# A nanobody against an NTF2 family protein

A phenylalanine on a β-strand, offering both an aromatic ring and backbone hydrogen bonds, is the landmark of this site. It belongs to a nuclear transport factor 2 (NTF2) family protein from Mucilaginibacter sp. 21P. Every structure and binding outcome described here is computed, not measured.

Target sequence: MEYNTGTTSTKEVIKDFYNALASRNTKMIAGIFATNIDWLIPGDQALAPWLGYRSTPEEVKDFFDMLLDNIESKAFEIEHLITDGDFGVVTGKFVSTMLATGKDYSSPFSAHFRIEDGLIVYYRFLEDSYALVKALTPDQQ

Starting nanobody: QVQLVESGGGLVQPGRSLRLSCAASGYISRGNDRAWYRQAPGKQRELVASIIGASLTDYADSVKGRFTISRDNGKNTVYLQMNSLKPEDTAVYYCNVILGSYWGQGTQVTVSS

Co-folded model of the target and the binder:
Amino acid sequence: MEYNTGTTSTKEVIKDFYNALASRNTKMIAGIFATNIDWLIPGDQALAPWLGYRSTPEEVKDFFDMLLDNIESKAFEIEHLITDGDFGVVTGKFVSTMLATGKDYSSPFSAHFRIEDGLIVYYRFLEDSYALVKALTPDQQ
Amino acid sequence: QVQLVESGGGLVQPGRSLRLSCAASGYISRGNDRAWYRQAPGKQRELVASIIGASLTDYADSVKGRFTISRDNGKNTVYLQMNSLKPEDTAVYYCNVILGSYWGQGTQVTVSS
């Protein structure tokens, strides 16, 4: 939707991010982020090294490169996109196969964004971290 | 385990239309976001169209105005309506979920006189 505010809206930037994910072009994905970013995906970094803090578009690109090397996305669904000023939240669910174990990981998620000057400056991705640990842990039998 | 099946390709003359189907099953729910990609011989696979959330659609510049992505949740199927086809549209067309790295056989579209 076009706006008469003269700047790219929060909703449009978030839409651009998900369209960039569809391209699988990790440089393009990273280009939507500002040069200094407050990024966190919490969880067990020893088991899932793509988790944790990142601060630059180069580190964001590395996250997506690593993610695509470690998972096979089986399902991904956005349920809600809600914005309030420069802040947005996306909720949904996904299923991914963990390539290291062959096990499926199913989780709801929420992704949290703050937008400044048409770029993402803040990113949180929240998921079921216990399910992720289980999916990355081989069966013991 | 194959979750997406592409169909509807064929050989057509320039200016004609084709409708591709992306049927999904298993744990891919009716609301799962999907995108169409294509790969011509000797070229990299490229994004053609995406449908995300309820109605967020996007298109590659080369197909805007000619291609339309749509969804029929009753049939768990995403479509790509391709109008005004050009020889440059010749490719194998693939459907995938967002960030999916498994690629099926695809469906061949050939546009030639």
């Amino acid at each position: 939707m076009e706006y008469n505010t003269g700047t790219t809206s929060t909703k449009e930037v978030i839409k651009d991010f998900y369209n960039a994910l569809a391209s699988r072009n990790t440089k393009m994905i990273a280009g939507i982020f500002a040069t200094n970013i407050d990024w966190l995906i919490p969880g067990d970094q020893a088991l899932a090294p793509w988790l944790g803090y990142r601060s630059t578009p180069e580190e964001v690109k590395d996250f997506f490169d690593m993610l695509l090397d470690n998972i096979e996305s089986k399902a991904f669904e956005i349920e809600h996109l809600i914005t309030d000023g420069d802040f947005g939240v996306v909720t949904g669910k996904f299923v991914s196969t963990m390539l290291a174990t062959g096990k499926d990981y199913s989780s709801p998620f929420s992704a949290h964004f703050r937008i400044e000057d048409g770029l993402i400056v803040y990113y949180r991705f929240l998921e079921d971290s216990y399910a992720l640990v289980k999916a990355l842990t081989p069966d013991q039998q | 385990q194959v979750q997406l099946v592409e169909s509807g390709g064929g050989l057509v003359q320039p200016g004609r239309s084709l409708r591709l189907s992306c049927a999904a099953s298993g744990y891919i729910s009716r609301g799962n976001d999907r995108a169409w990609y294509r790969q011509a011989p000797g070229k990299q696979r490229e994004l053609v169209a995406s449908i995300i959330g309820a109605s967020l659609t996007d298109y590659a510049d080369s197909v805007k105005g000619r291609f339309t992505i749509s969804r029929d949740n009753g049939k768990n199927t995403v479509y790509l309506q391709m109008n005004s086809l050009k020889p440059e549209d010749t490719a194998v067309y693939y459907c995938n979920v967002i960030l999916g790295s498994y690629w099926g056989q695809g469906t061949q579209v050939t546009v030639s006189s």

Numbering is sequential along each chain, without an antibody scheme. The landmark is target F76, and the site spans its strand and a neighboring helix. CDR1 of the nanobody meets the strand, CDR2 and the framework meet the helix, and CDR3 touches both. Replacements are always in the nanobody, and each variant is compared with the running best, initially the starting design.

## V97R/L99E/S101D

V97R/L99E/S101D gives a large predicted loss. In CDR3, V97 rests on target S73 and K74, L99 contacts target L21 and L68, and S101 hydrogen-bonds to target E72. The variant has no reliable pose, but plausibly suffers from placing charge against leucines and like charges near K74 and E72.

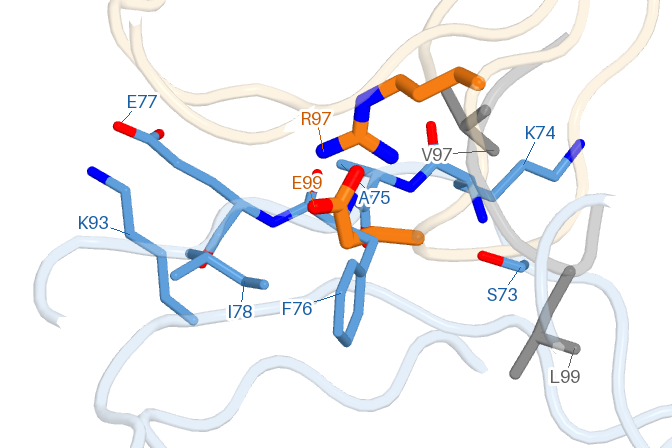
L99E and V97R, overlaid on the earlier pose near target S73, K74 and F76, with old side chains gray, new ones orange and the target blue. The close-ups each come from a single predicted structure, whose polar contacts are dashed; only those that persist from model to model count as bonds in the text.

## I28L/I98V/G100L

With I28L/I98V/G100L, computed binding drops sharply. I28 in CDR1 only grazes the target, whereas I98 in CDR3 sits against target L21, A22 and F76, and G100 bonds through its backbone to target R24. A shorter valine might underfill that space and leucine might restrict the loop, though no trustworthy pose emerges to check.

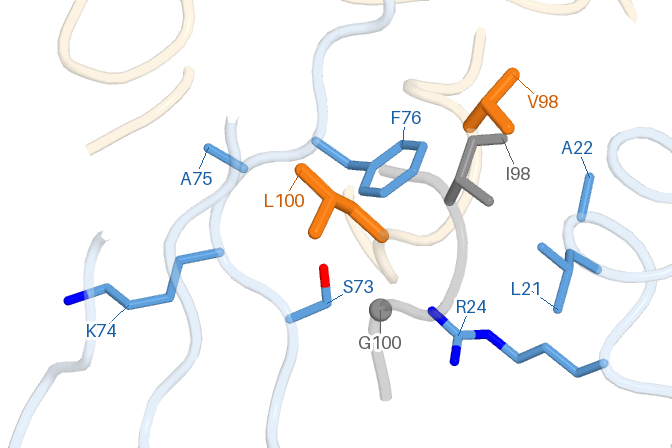
G100L and I98V near target L21, A22, R24 and F76.

## Y27Q/G100T

The calculation disfavors Y27Q/G100T. The pair removes a CDR1 ring that lies on target V95 and again replaces the flexible glycine. The pose is uncertain, and either change could be responsible.

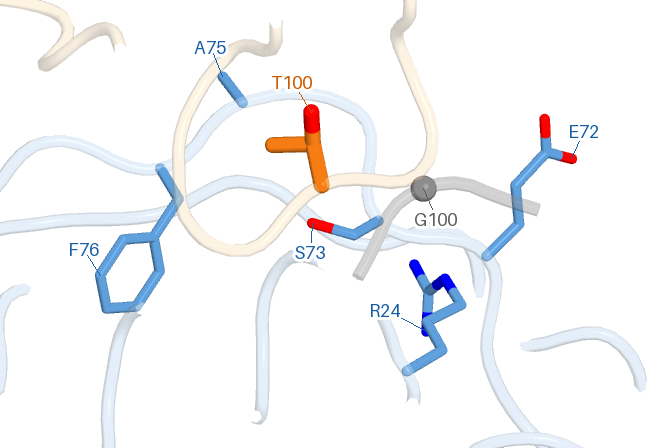
G100T near target R24, E72 and S73.

## N32Q

N32Q alone lowers computed binding. This CDR1 asparagine merely brushes target A75, F76 and E77, and the longer glutamine leaves the complex without a dependable pose. Such light contacts do not explain the loss.

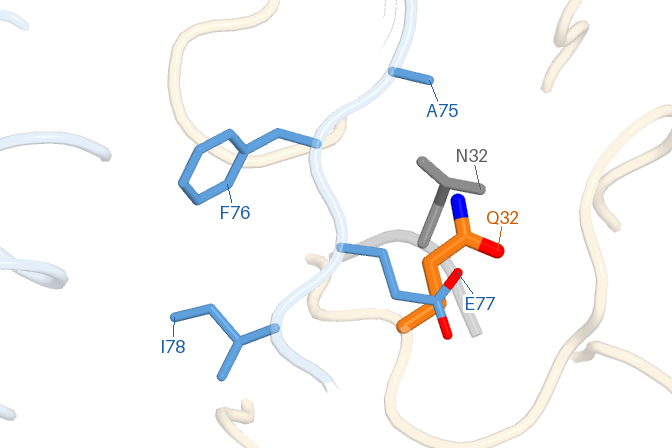
N32Q beside target A75, F76 and E77.

## Y27D/G31M/S101N

Y27D/G31M/S101N is strongly disfavored by the calculation. It replaces the ring on target V95, adds bulk to a CDR1 glycine near target E77, and alters the serine bonded to target E72. With the binding mode unresolved, the effects cannot be separated.

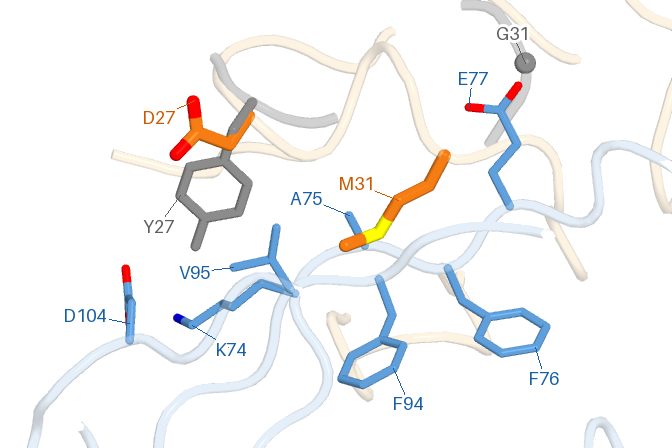
Y27D and G31M, overlaid on the earlier pose near target K74, E77 and V95.

## D58S

D58S brings a large predicted gain and becomes the running best. At this CDR2 position, aspartate and serine both touch and hydrogen-bond to target N19, while nanobody I98 loses its contact with target L21. The contacts therefore offer little explanation. One possibility is that a neutral side chain avoids repulsion from nearby target D16.

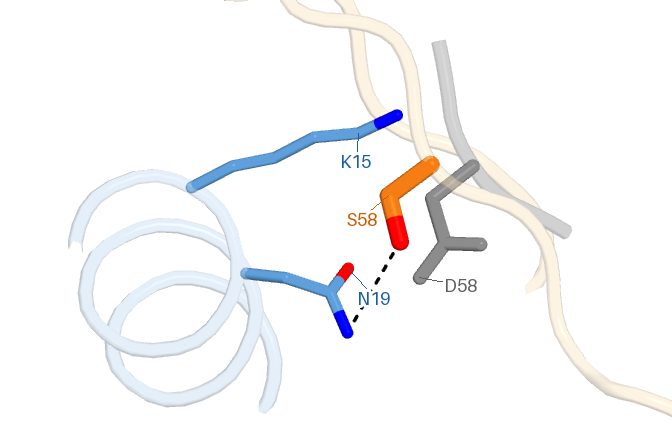
D58S beside target K15 and N19.

## Y27S/S50T

Computed binding goes up with Y27S/S50T, and both replacements carry forward. Y27 lies on target K74 and V95 in the running best, but serine makes no lasting contact, so the ring is dispensable here. In CDR2, threonine retains the hydroxyl of S50 and its hydrogen bond to target N19, while nanobody S58 loses its own. The source of the gain is unclear.

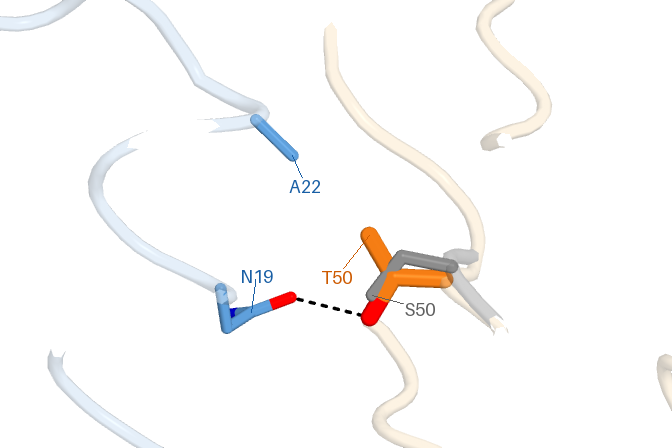
S50T beside target N19 and A22.

## R30Y/G53K/Y102N

For R30Y/G53K/Y102N, the predicted loss is large. Position 30 in CDR1 trades a glancing contact with target E77 for packing on V95. The CDR2 lysine goes beyond glycine's light touch, resting on target I78 and E79 and bonding to the E79 backbone. In CDR3, however, N102 gives up the tyrosine's packing on target E72, and L99 leaves target L68. New contacts need not mean a better design.

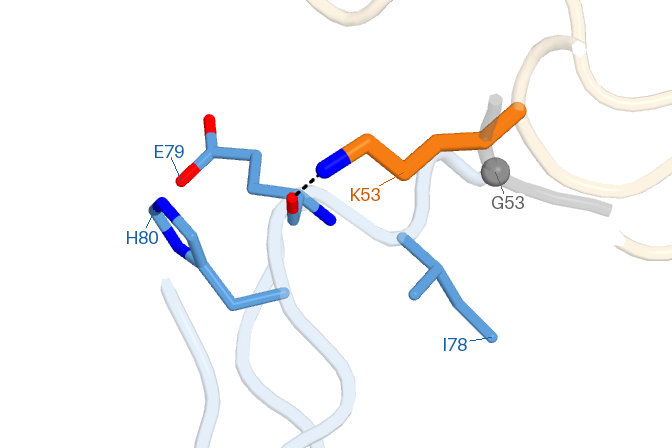
G53K beside target I78, E79 and H80.

## S29A/I52L/Y102E

The calculation favors S29A/I52L/Y102E, making it the running best. Alanine in CDR1 forfeits a hydrogen bond to target E77, while leucine in CDR2 keeps isoleucine's nonpolar contacts with target Y18 and I78. E102 still packs on target E72, adding a backbone hydrogen bond to it and a salt bridge to target K74. These may outweigh the like charge of E72, although no variant isolates this replacement.

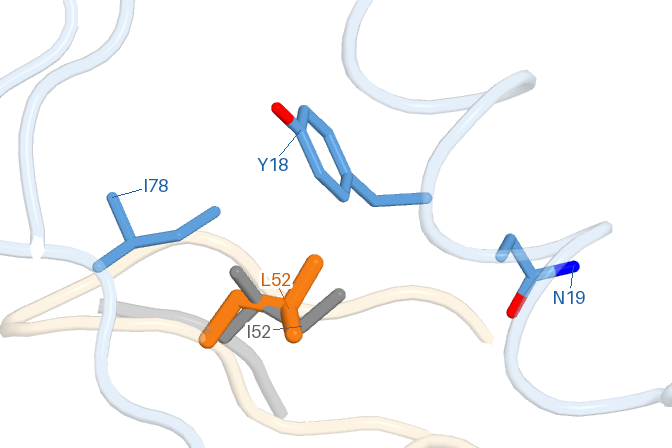
I52L against target Y18, N19 and I78.

## L56R/S58D/L99H

Computed binding falls steeply with L56R/S58D/L99H, and no convincing pose forms. L56 in CDR2 lies against target K15 and L81, where arginine could meet repulsion. The variant also restores the aspartate disfavored at 58 and sets a polar histidine where leucine meets target L21.

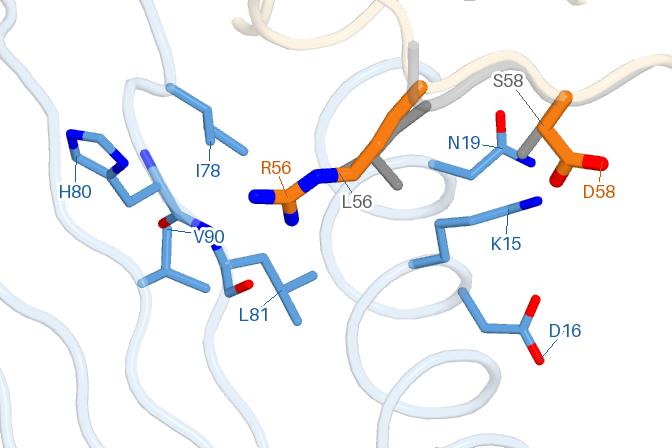
L56R and S58D, overlaid on the earlier pose near target K15, D16, N19 and L81.

## S58T/L99F

S58T/L99F produces a large predicted loss. Threonine keeps serine's contact with target N19, bonds to it and reaches K15, while phenylalanine extends beyond target L21 to L67 and L68. Hydrogen bonds to target R24 rearrange, and nanobody T50 and S101 lose theirs to target N19 and E72. The bigger ring may displace CDR3, but the threonine could also contribute.

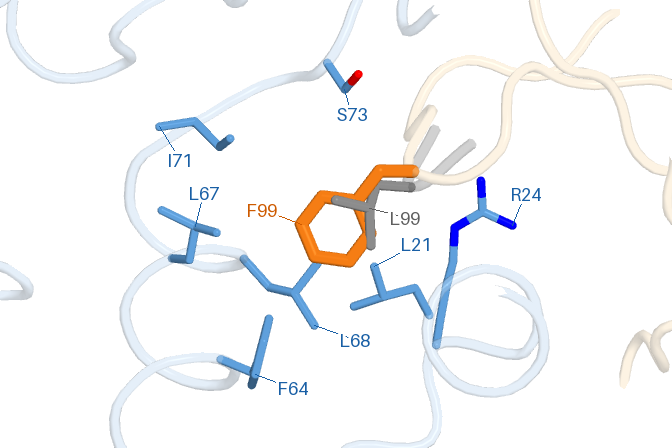
L99F among target L21, R24, L67 and L68.

## L99V

By itself, L99V is heavily disfavored by the calculation. Leucine contacts target L21 and bonds through its backbone to target R24; valine yields no reliable pose. Since both are nonpolar, the position probably depends on leucine's length and shape.

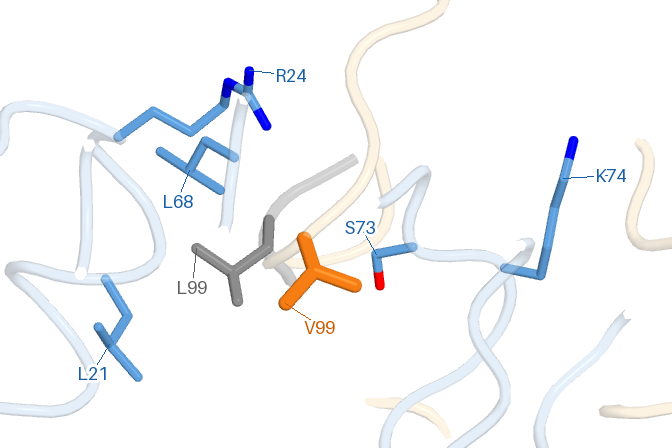
L99V, overlaid on the earlier pose near target L21, R24 and L68.

## D33Q/G53S/V97I

D33Q/G53S/V97I sends computed binding far down. D33 in CDR1 pairs backbone to backbone with target F76; glutamine loses this pairing but keeps a bond to the target I78 backbone. S53 makes no stable contact, and position 97 shifts from target S73 and K74 to K74 and A75. Nanobody I98 and L99 also lose backbone bonds to target S73 and R24, suggesting a poorer fit along the strand.

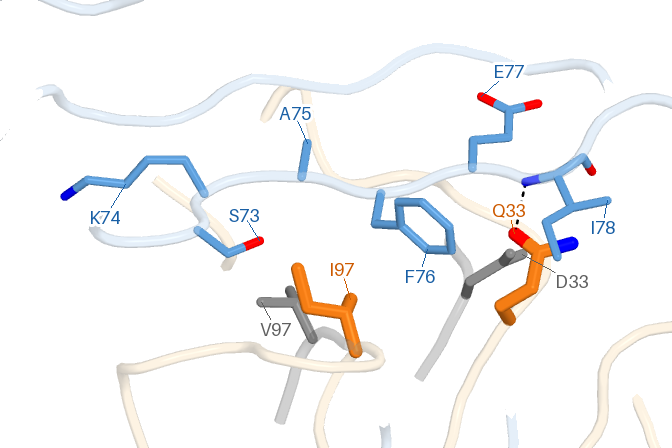
D33Q and V97I along target S73 to I78.

## S101T

S101T results in a predicted loss. Serine bonds to target E72 through both backbone and side chain, whereas threonine hardly reaches it. Its extra methyl group may spoil the geometry. Elsewhere, nanobody G100 gains a bond to target R24, and S58 loses contact with target N19.

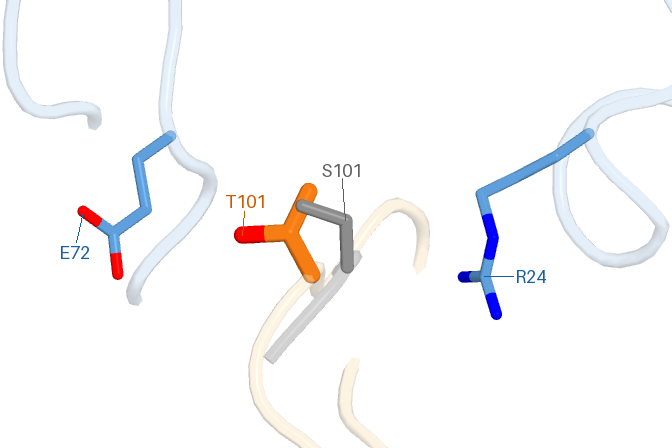
S101T near target R24 and E72.

## D33V/S58N/I98F

The calculation strongly disfavors D33V/S58N/I98F. Valine preserves the pairing with target F76 but cannot supply aspartate's side-chain bond to I78. N58 stays on target N19 and adds a bond to D16, and F98 adds target Y18 and L21 to isoleucine's contacts. Meanwhile, nanobody V97 and E102 both disengage from target K74, perhaps because the ring shifts CDR3.

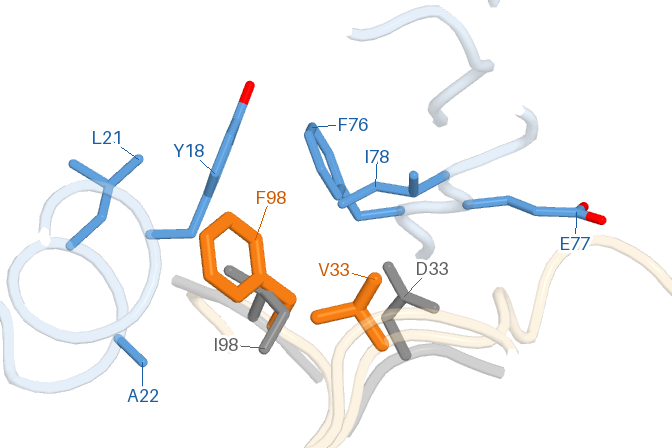
I98F and D33V near target Y18, A22, F76 and I78.

## What this target wants

The best design overall carries Y27S/S29A/S50T/I52L/D58S/Y102E. It has a confidently modelled interface and a large predicted gain over the start.

Final nanobody: QVQLVESGGGLVQPGRSLRLSCAASGSIARGNDRAWYRQAPGKQRELVATILGASLTSYADSVKGRFTISRDNGKNTVYLQMNSLKPEDTAVYYCNVILGSEWGQGTQVTVSS

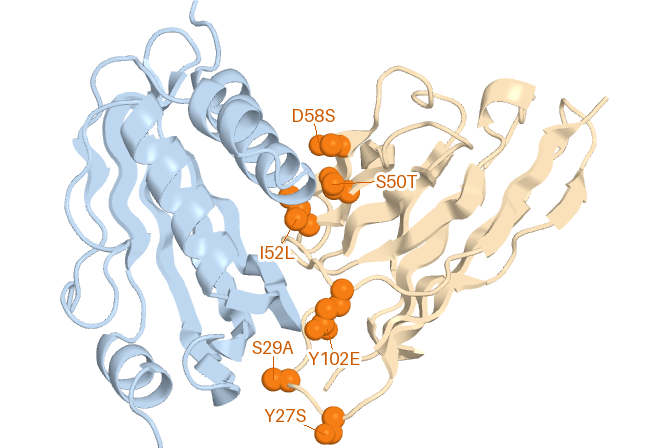
The final complex, with the target pale blue, the nanobody pale orange and changed side chains as orange spheres.

Along the target strand, the predictions favor D33 bonded to F76 and I78, a compact V97 on S73 and K74, and S101 bonded to E72. Glutamate at nanobody position 102 can reach target K74.

Against the helix, they favor aliphatic side chains: I98 on target A22 and F76, L99 on L21, L52 on Y18 and I78, and L56 on K15 and L81. Small hydroxyl-bearing residues at 50 and 58 suit target N19. Framework Y37 and L47, never varied, cover target A22.

Single replacements give the clearest evidence, arguing against aspartate at 58, valine at 99, threonine at 101 and glutamine at 32. Combined variants suggest, less firmly, avoiding charge at 97 and 99, aromatic rings at 98 and 99, and larger residues in place of G100. Throughout, the predictions tend to favor preserving the fit along the strand over adding contacts with bigger side chains.